Researcher: The target is a SpoIIAA-like protein from Cytophagales.

Target sequence: MKNELKDQEGKVFFTLEYLQDKGIFYAAWFGSYLSVEQVKQGALLFLDEIASHSTSKLMNDNRQLEGVWDEANEWLATEWMPAVIVRGLKKFAHIYSPDLYARLSAEFMQDNSQQFPEGFDLRLFDNQEDAEKWLLSED

Starting minibinder: GERPLTPSERALLQRHAAKSEEILAYTEEQLKTAGGGEREKREMDARLFRLRLREIRARFRSS

Co-folded model of the target and the binder:
Amino acid sequence: MKNELKDQEGKVFFTLEYLQDKGIFYAAWFGSYLSVEQVKQGALLFLDEIASHSTSKLMNDNRQLEGVWDEANEWLATEWMPAVIVRGLKKFAHIYSPDLYARLSAEFMQDNSQQFPEGFDLRLFDNQEDAEKWLLSED
Amino acid sequence: GERPLTPSERALLQRHAAKSEEILAYTEEQLKTAGGGEREKREMDARLFRLRLREIRARFRSS
Repeated sequence: MKNELKDQEGKVFFTLEYLQDKGIFYAAWFGSYLSVEQVKQGALLFLDEIASHSTSKLMNDNRQLEGVWDEANEWLATEWMPAVIVRGLKKFAHIYSPDLYARLSAEFMQDNSQQFPEGFDLRLFDNQEDAEKWLLSED
Repeated sequence: GERPLTPSERALLQRHAAKSEEILAYTEEQLKTAGGGEREKREMDARLFRLRLREIRARFRSS
């Protein structure tokens, strides 16, 4: 069953699904100009869900997202990344938005992730097939 | 309080400031011809990058 988060108007802005045949969490974001609170809600849902699974791999899909979300990057770097590293995340594939401003937010997130060289590896992709290939590859 | 930035943290913020300045200039150029909903989006983008730049510059002054 897929987990969904909805805004106040009932529109889905985040989904999280465990792809059992691949051993990958699949997260997808929707809408435009998501608030810091909305980004936190999705990130915390994954943090809760990874605790009950034996996977270290996340595919995060922003292709249906537009607008800047960079305001969330400080919280992601200072609170979420340390926590998700402790919970065992090793590979984070980010499929970036075609929207320049949402993509730039992801580039800042990737830069911030490099402050954890012994933590997880966050890489940007422009398509799902390459992201999945990397997630399934051996180190 | 705010502790001094490490060299690595300073370089990161400098890169983010430079990229933010570049995107802001691009956005201001788009606003010369934007209308309707596109204009509203670009005005929001410009406001957000100005805020980010102000925050980064304040962090440099306090370190």

All structures and binding effects here are computed, not measured.

For the first step, what would you expect R42L with F49L to do to binding?

Modeller: Probably strengthen it greatly, so this variant becomes the current lead. Both mutations sit in the binder's second helix. Leu42 rests against target Tyr101 as arginine did, but without a charge. Leu49 keeps target Val68 and Tyr101 while giving up Leu104, and binder Lys41 switches its salt bridge from target Glu66 to Asp99. Leucines may fit this hydrophobic patch better, though this step cannot divide the credit.

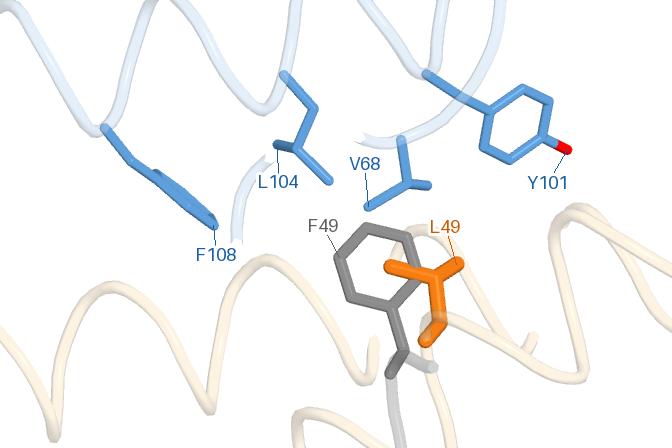
F49L is shown with the old side chain gray, the new one orange, and target Val68, Tyr101, Leu104 and Phe108 blue. Each close-up shows one of several predicted models, with close polar atoms joined by dashes; the text counts only contacts that most of the models share.

Researcher: Does E9K improve binding?

Modeller: No, predicted binding is about the same, and the current lead stays. In the binder's first helix, Glu9 only grazes target Gln115. Lysine forms a salt bridge with target Glu74, but binder Arg15 loses its bridge to target Asp111, so the changes may offset each other.

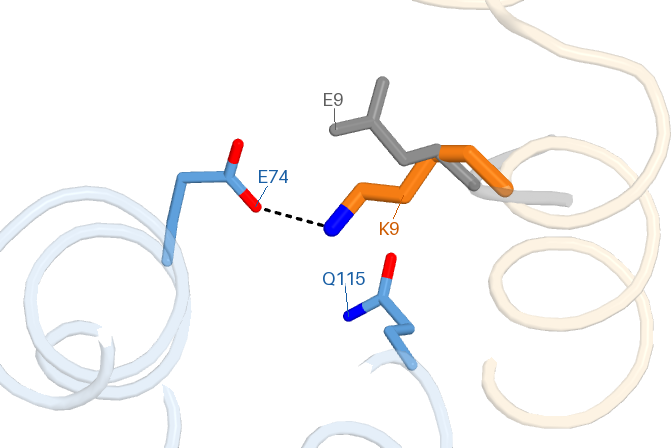
E9K is shown with target Glu74 and Gln115.

Researcher: What is the net effect of I23Y with M44R?

Modeller: A predicted loss in binding, so neither is kept. Tyr23, in the first helix, meets target Leu100, Tyr101 and Leu104 as isoleucine did. Arg44, in the second, replaces methionine against target Tyr33. Binder Leu49 loses target Val68, which suggests a disturbed fit, but either mutation could be responsible.

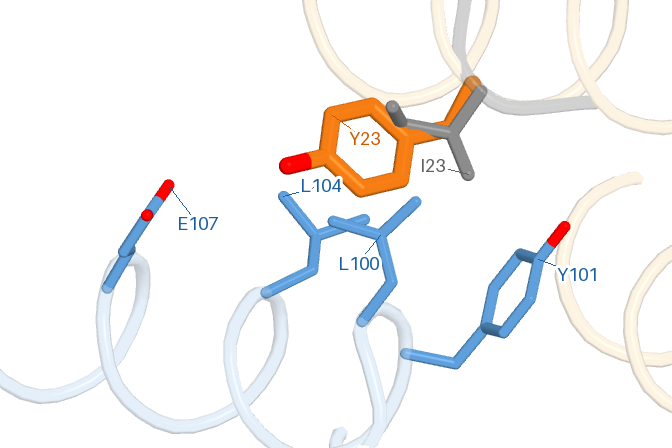
I23Y is shown with target Leu100, Tyr101, Leu104 and Glu107.

Researcher: True or false: the L42V variant binds less tightly than the current lead.

Modeller: True, it is predicted to bind far less tightly, so Leu42 stays. Leucine lies against target Tyr101, while the valine variant cannot be placed reliably on the target. Valine is shorter and branches near the backbone, so it may reach the ring poorly or destabilize the helix.

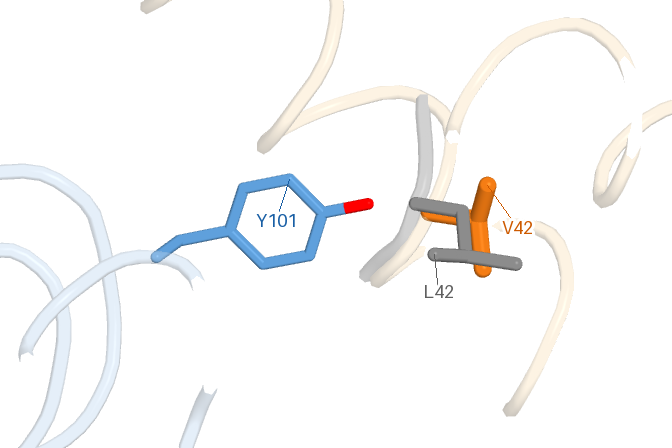
L42V is laid onto the earlier design's pose beside target Tyr101.

Researcher: How would binding shift with L49F?

Modeller: It would likely weaken sharply, so Leu49 stays. Restoring phenylalanine keeps target Val68 and Tyr101, regains Leu104, and separates binder Glu55 from the like charge of target Glu71. Those contacts do not explain the loss, though the ring may be too bulky. The reversal does show that leucine here matters in its own right.

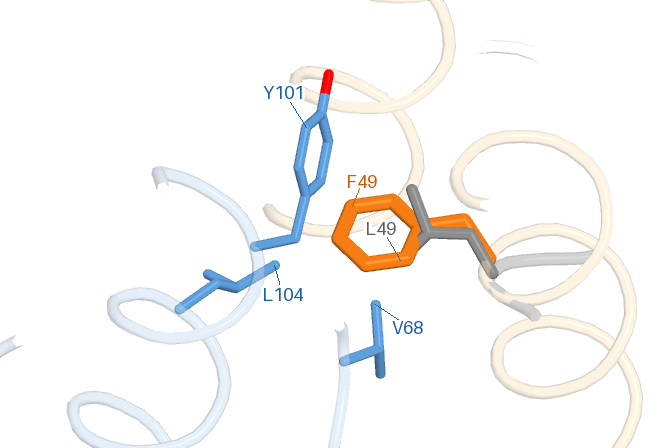
L49F is shown with target Val68, Tyr101 and Leu104.

Researcher: What would you expect from H16F with K41L?

Modeller: Probably much weaker binding, and both are dropped. His16, in the first helix, touches target Phe108 and hydrogen-bonds to Asp111. Binder Lys41 lies against target Glu66, pairs with Asp99 and bonds through its backbone to Tyr33. The variant has no dependable modelled placement. Removing polar side chains that face acidic partners may be the cause, but the two effects cannot be separated.

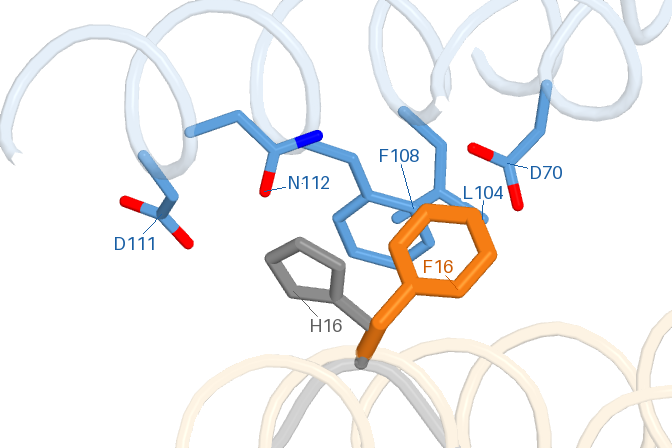
H16F is laid onto the earlier design's pose near target Phe108, Asp111 and Asn112.

Researcher: Is R52N an improvement?

Modeller: No, it is a large predicted regression and is not kept. Arg52, in the second helix, lies against target Asp70 and forms a salt bridge with it. With the short, neutral asparagine, the binder sits differently and this residue only brushes target Arg103 and Glu107. The charge pair probably helps set the binder's orientation.

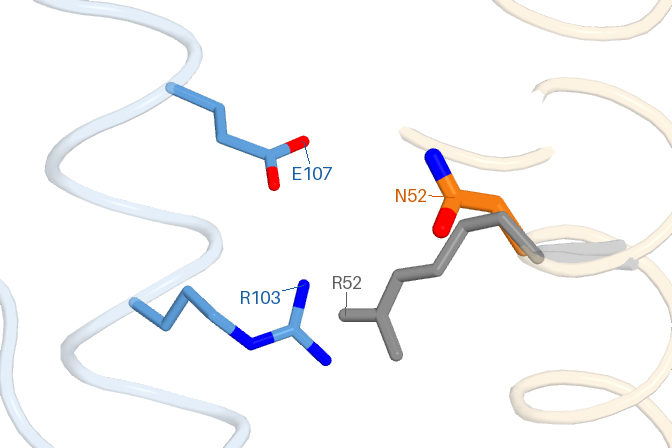
R52N is shown near target Arg103 and Glu107, with the old binder laid onto the new pose.

Researcher: What is the net effect of R15N?

Modeller: Essentially none is predicted, so the current lead stands. Arg15, in the first helix, pairs with target Asp111, whereas asparagine finds no lasting partner. This salt bridge appears dispensable, perhaps because binder His16 also engages that aspartate.

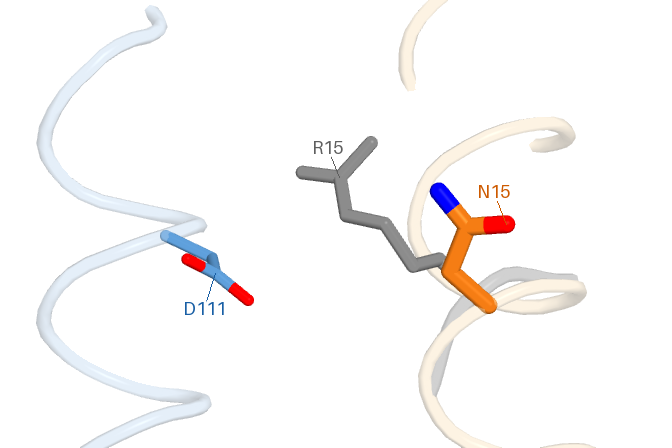
R15N is shown with target Asp111.

Researcher: True or false: K19R loosens binding relative to the current lead.

Modeller: False; predicted binding is roughly equal, and Lys19 stays. At this first-helix position, both side chains lie along target Leu104 and Phe108. Arginine adds a salt bridge to target Glu107, but that may barely repay the cost of drawing the charges out of water.

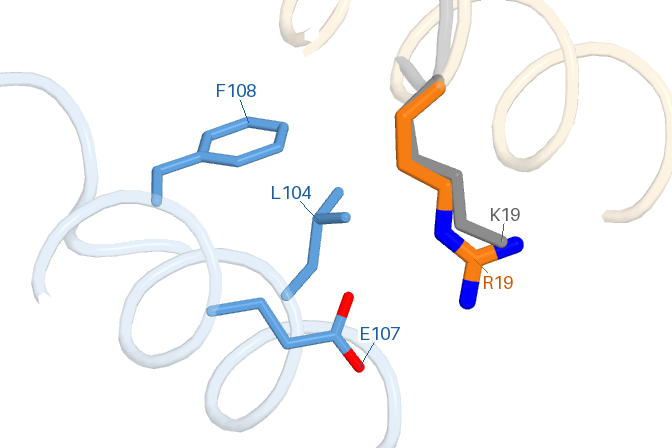
K19R is shown with target Leu104, Glu107 and Phe108.

Researcher: How would binding shift if the binder took on E9M and L42F?

Modeller: It would probably hardly shift, and neither is carried forward. Met9 skims target Thr78 as well as the Gln115 that glutamate grazed. Phe42 takes over leucine's contact with target Tyr101. In this pairing, position 42 seems to tolerate a larger hydrophobic residue, consistent with valine being too short.

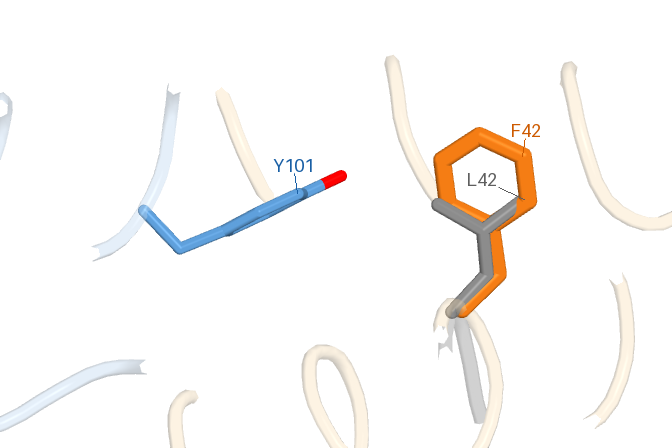
L42F is shown with target Tyr101.

Researcher: What would you expect L48Y to do to binding?

Modeller: Probably strengthen it, and this becomes the current lead. Leu48, in the second helix, touches target Tyr33 and Val68. Tyrosine leaves Tyr33, keeps Val68 and extends to target Asp70 and Glu71, hydrogen-bonding to the former and to the backbone of the latter. A ring tipped with a hydroxyl seems suited to this boundary between nonpolar and polar surface. Nearby, binder Asp45 gains a hydrogen bond to the backbone of target Val68, although binder Leu49 loses touch with that valine.

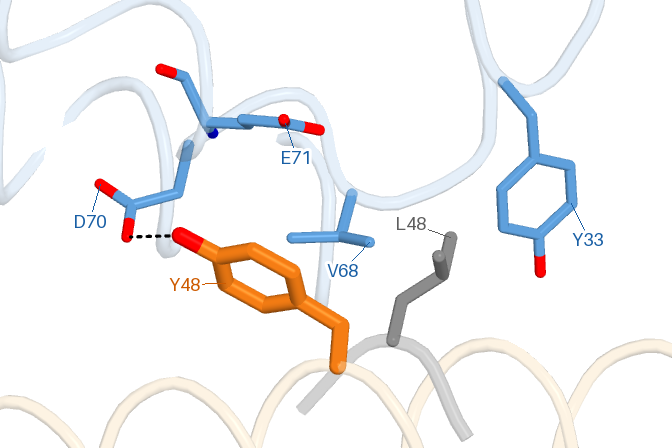
L48Y is shown with target Tyr33, Val68, Asp70 and Glu71.

Researcher: Does L12R improve on that?

Modeller: Yes, it is a predicted improvement and joins the current lead. Leu12, in the first helix, contacts only target Asp111. Arginine keeps that contact, reaches target Asn112 and Gln115, and hydrogen-bonds to Asn112. A long hydrogen-bond donor plausibly suits this polar stretch of helix better than leucine does.

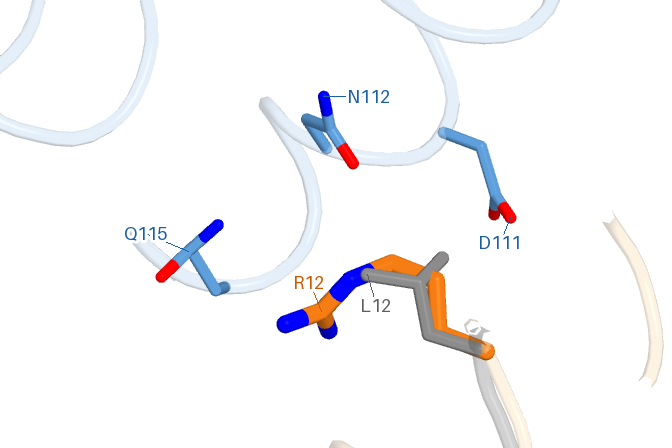
L12R is shown with target Asp111, Asn112 and Gln115.

Researcher: What is the net effect of R52K?

Modeller: No real change is predicted, so Arg52 stays. Lysine preserves the salt bridge to target Asp70 and also nestles against Asp70 and Phe108. Binder Lys41 meanwhile trades target Asp99 for Glu66 as its partner. Set beside the asparagine result, this suggests that position 52 needs length and positive charge, which either residue supplies.

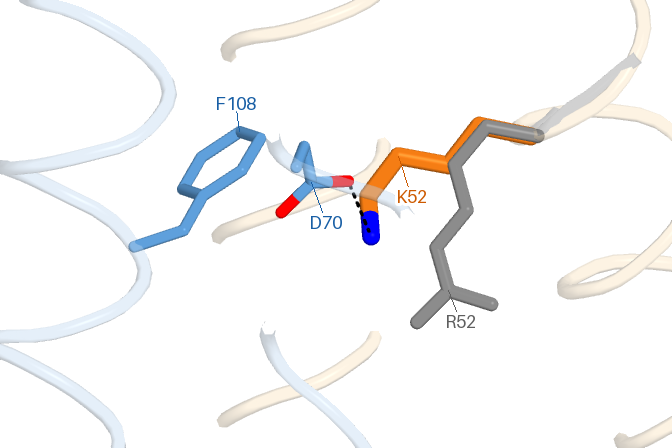
R52K is shown with target Asp70 and Phe108.

Researcher: True or false: the Y48W variant binds less tightly than the current lead.

Modeller: True, by a wide predicted margin, so Tyr48 stays. Tryptophan still touches target Val68 and Glu71, but loses Asp70 and the hydrogen bonds tyrosine made. Binder Asp45 also loses its packing against target Tyr33 and its bond to the Val68 backbone. Tyrosine's hydroxyl and shape probably matter more than aromatic bulk.

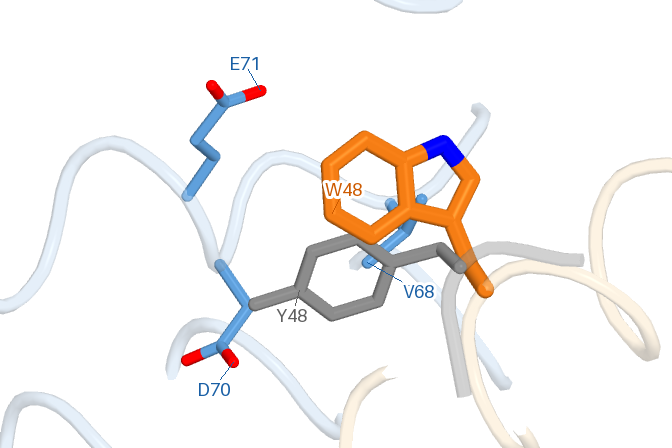
Y48W is shown with target Val68, Asp70 and Glu71.

Researcher: How would binding shift with K41F?

Modeller: It would likely weaken greatly, so Lys41 stays. Phenylalanine keeps the packing and backbone hydrogen bond with target Tyr33, but cannot form the salt bridge to Asp99. Binder Asp45 again loses its bond to target Val68. With target Glu66 and Asp99 both within reach, this site appears to prefer a positive charge.

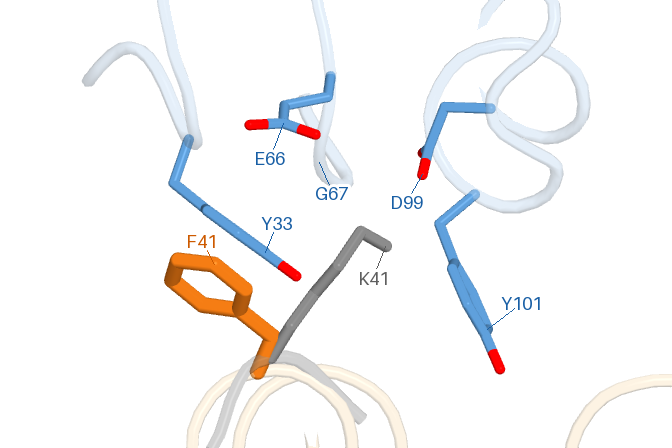
K41F is shown with target Tyr33, Glu66 and Asp99.

Researcher: What would you expect from H16W with I23Y?

Modeller: Probably much weaker binding, and neither is kept. Trp16 retains target Phe108 but loses histidine's contact and hydrogen bond with Asp111. Tyr23 keeps isoleucine's partners. Binder Lys19 gains a salt bridge to target Glu107, yet the second helix suffers: Leu42 leaves target Tyr101, and Asp45 loses its packing against target Tyr33 and its bond to Val68. The larger rings may shift the binder, but neither mutation is assessed alone.

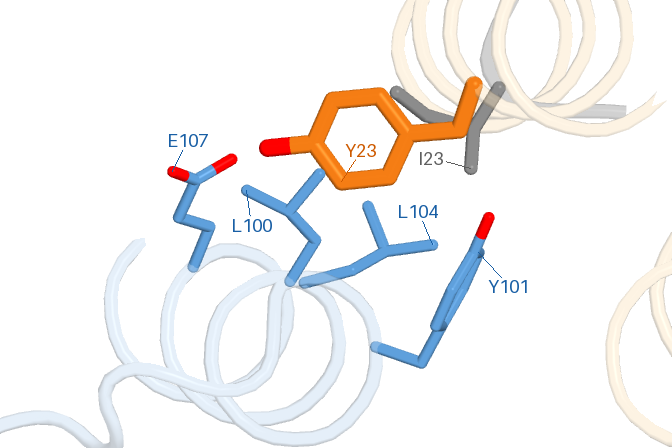
I23Y is shown beside target Leu100, Tyr101, Leu104 and Glu107.

Researcher: Which design ranks best overall?

Modeller: The one carrying L12R, R42L, L48Y and F49L. It is predicted to bind far better than the start, with a confidently modelled interface.

Final sequence: GERPLTPSERARLQRHAAKSEEILAYTEEQLKTAGGGEREKLEMDARYLRLRLREIRARFRSS

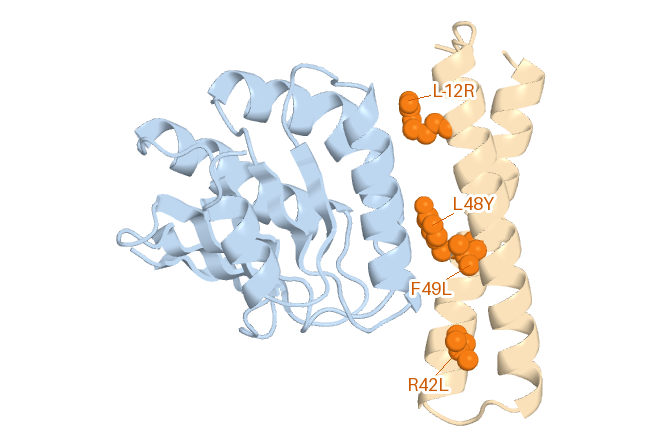
The final complex shows the target in pale blue and the binder in pale orange, with side chains that differ from the start as orange spheres.

Researcher: What does this target want from a binder?

Modeller: The predictions favor closely fitted hydrophobic residues around target Tyr101, with polar partners on either side. At the center, the binder offers Ile23, Leu49 and Leu42, where phenylalanine also seems tolerated. Its second helix does best with Lys41 near target Glu66 and Asp99, Tyr48 bonding to target Asp70 and the Glu71 backbone, and arginine or lysine at 52. Binder Asp45 links target Tyr33 and Val68, though it is never varied. On the first helix, Arg12 is favored against target Asn112, and His16 is worth retaining, while the changes at binder positions 9, 15 and 19 make little difference.

The predictions argue against Val42, Phe49, Trp48, Phe41 and Asn52 in the binder. Larger rings at 16 and 23 also warrant caution, though that evidence comes only from paired mutations.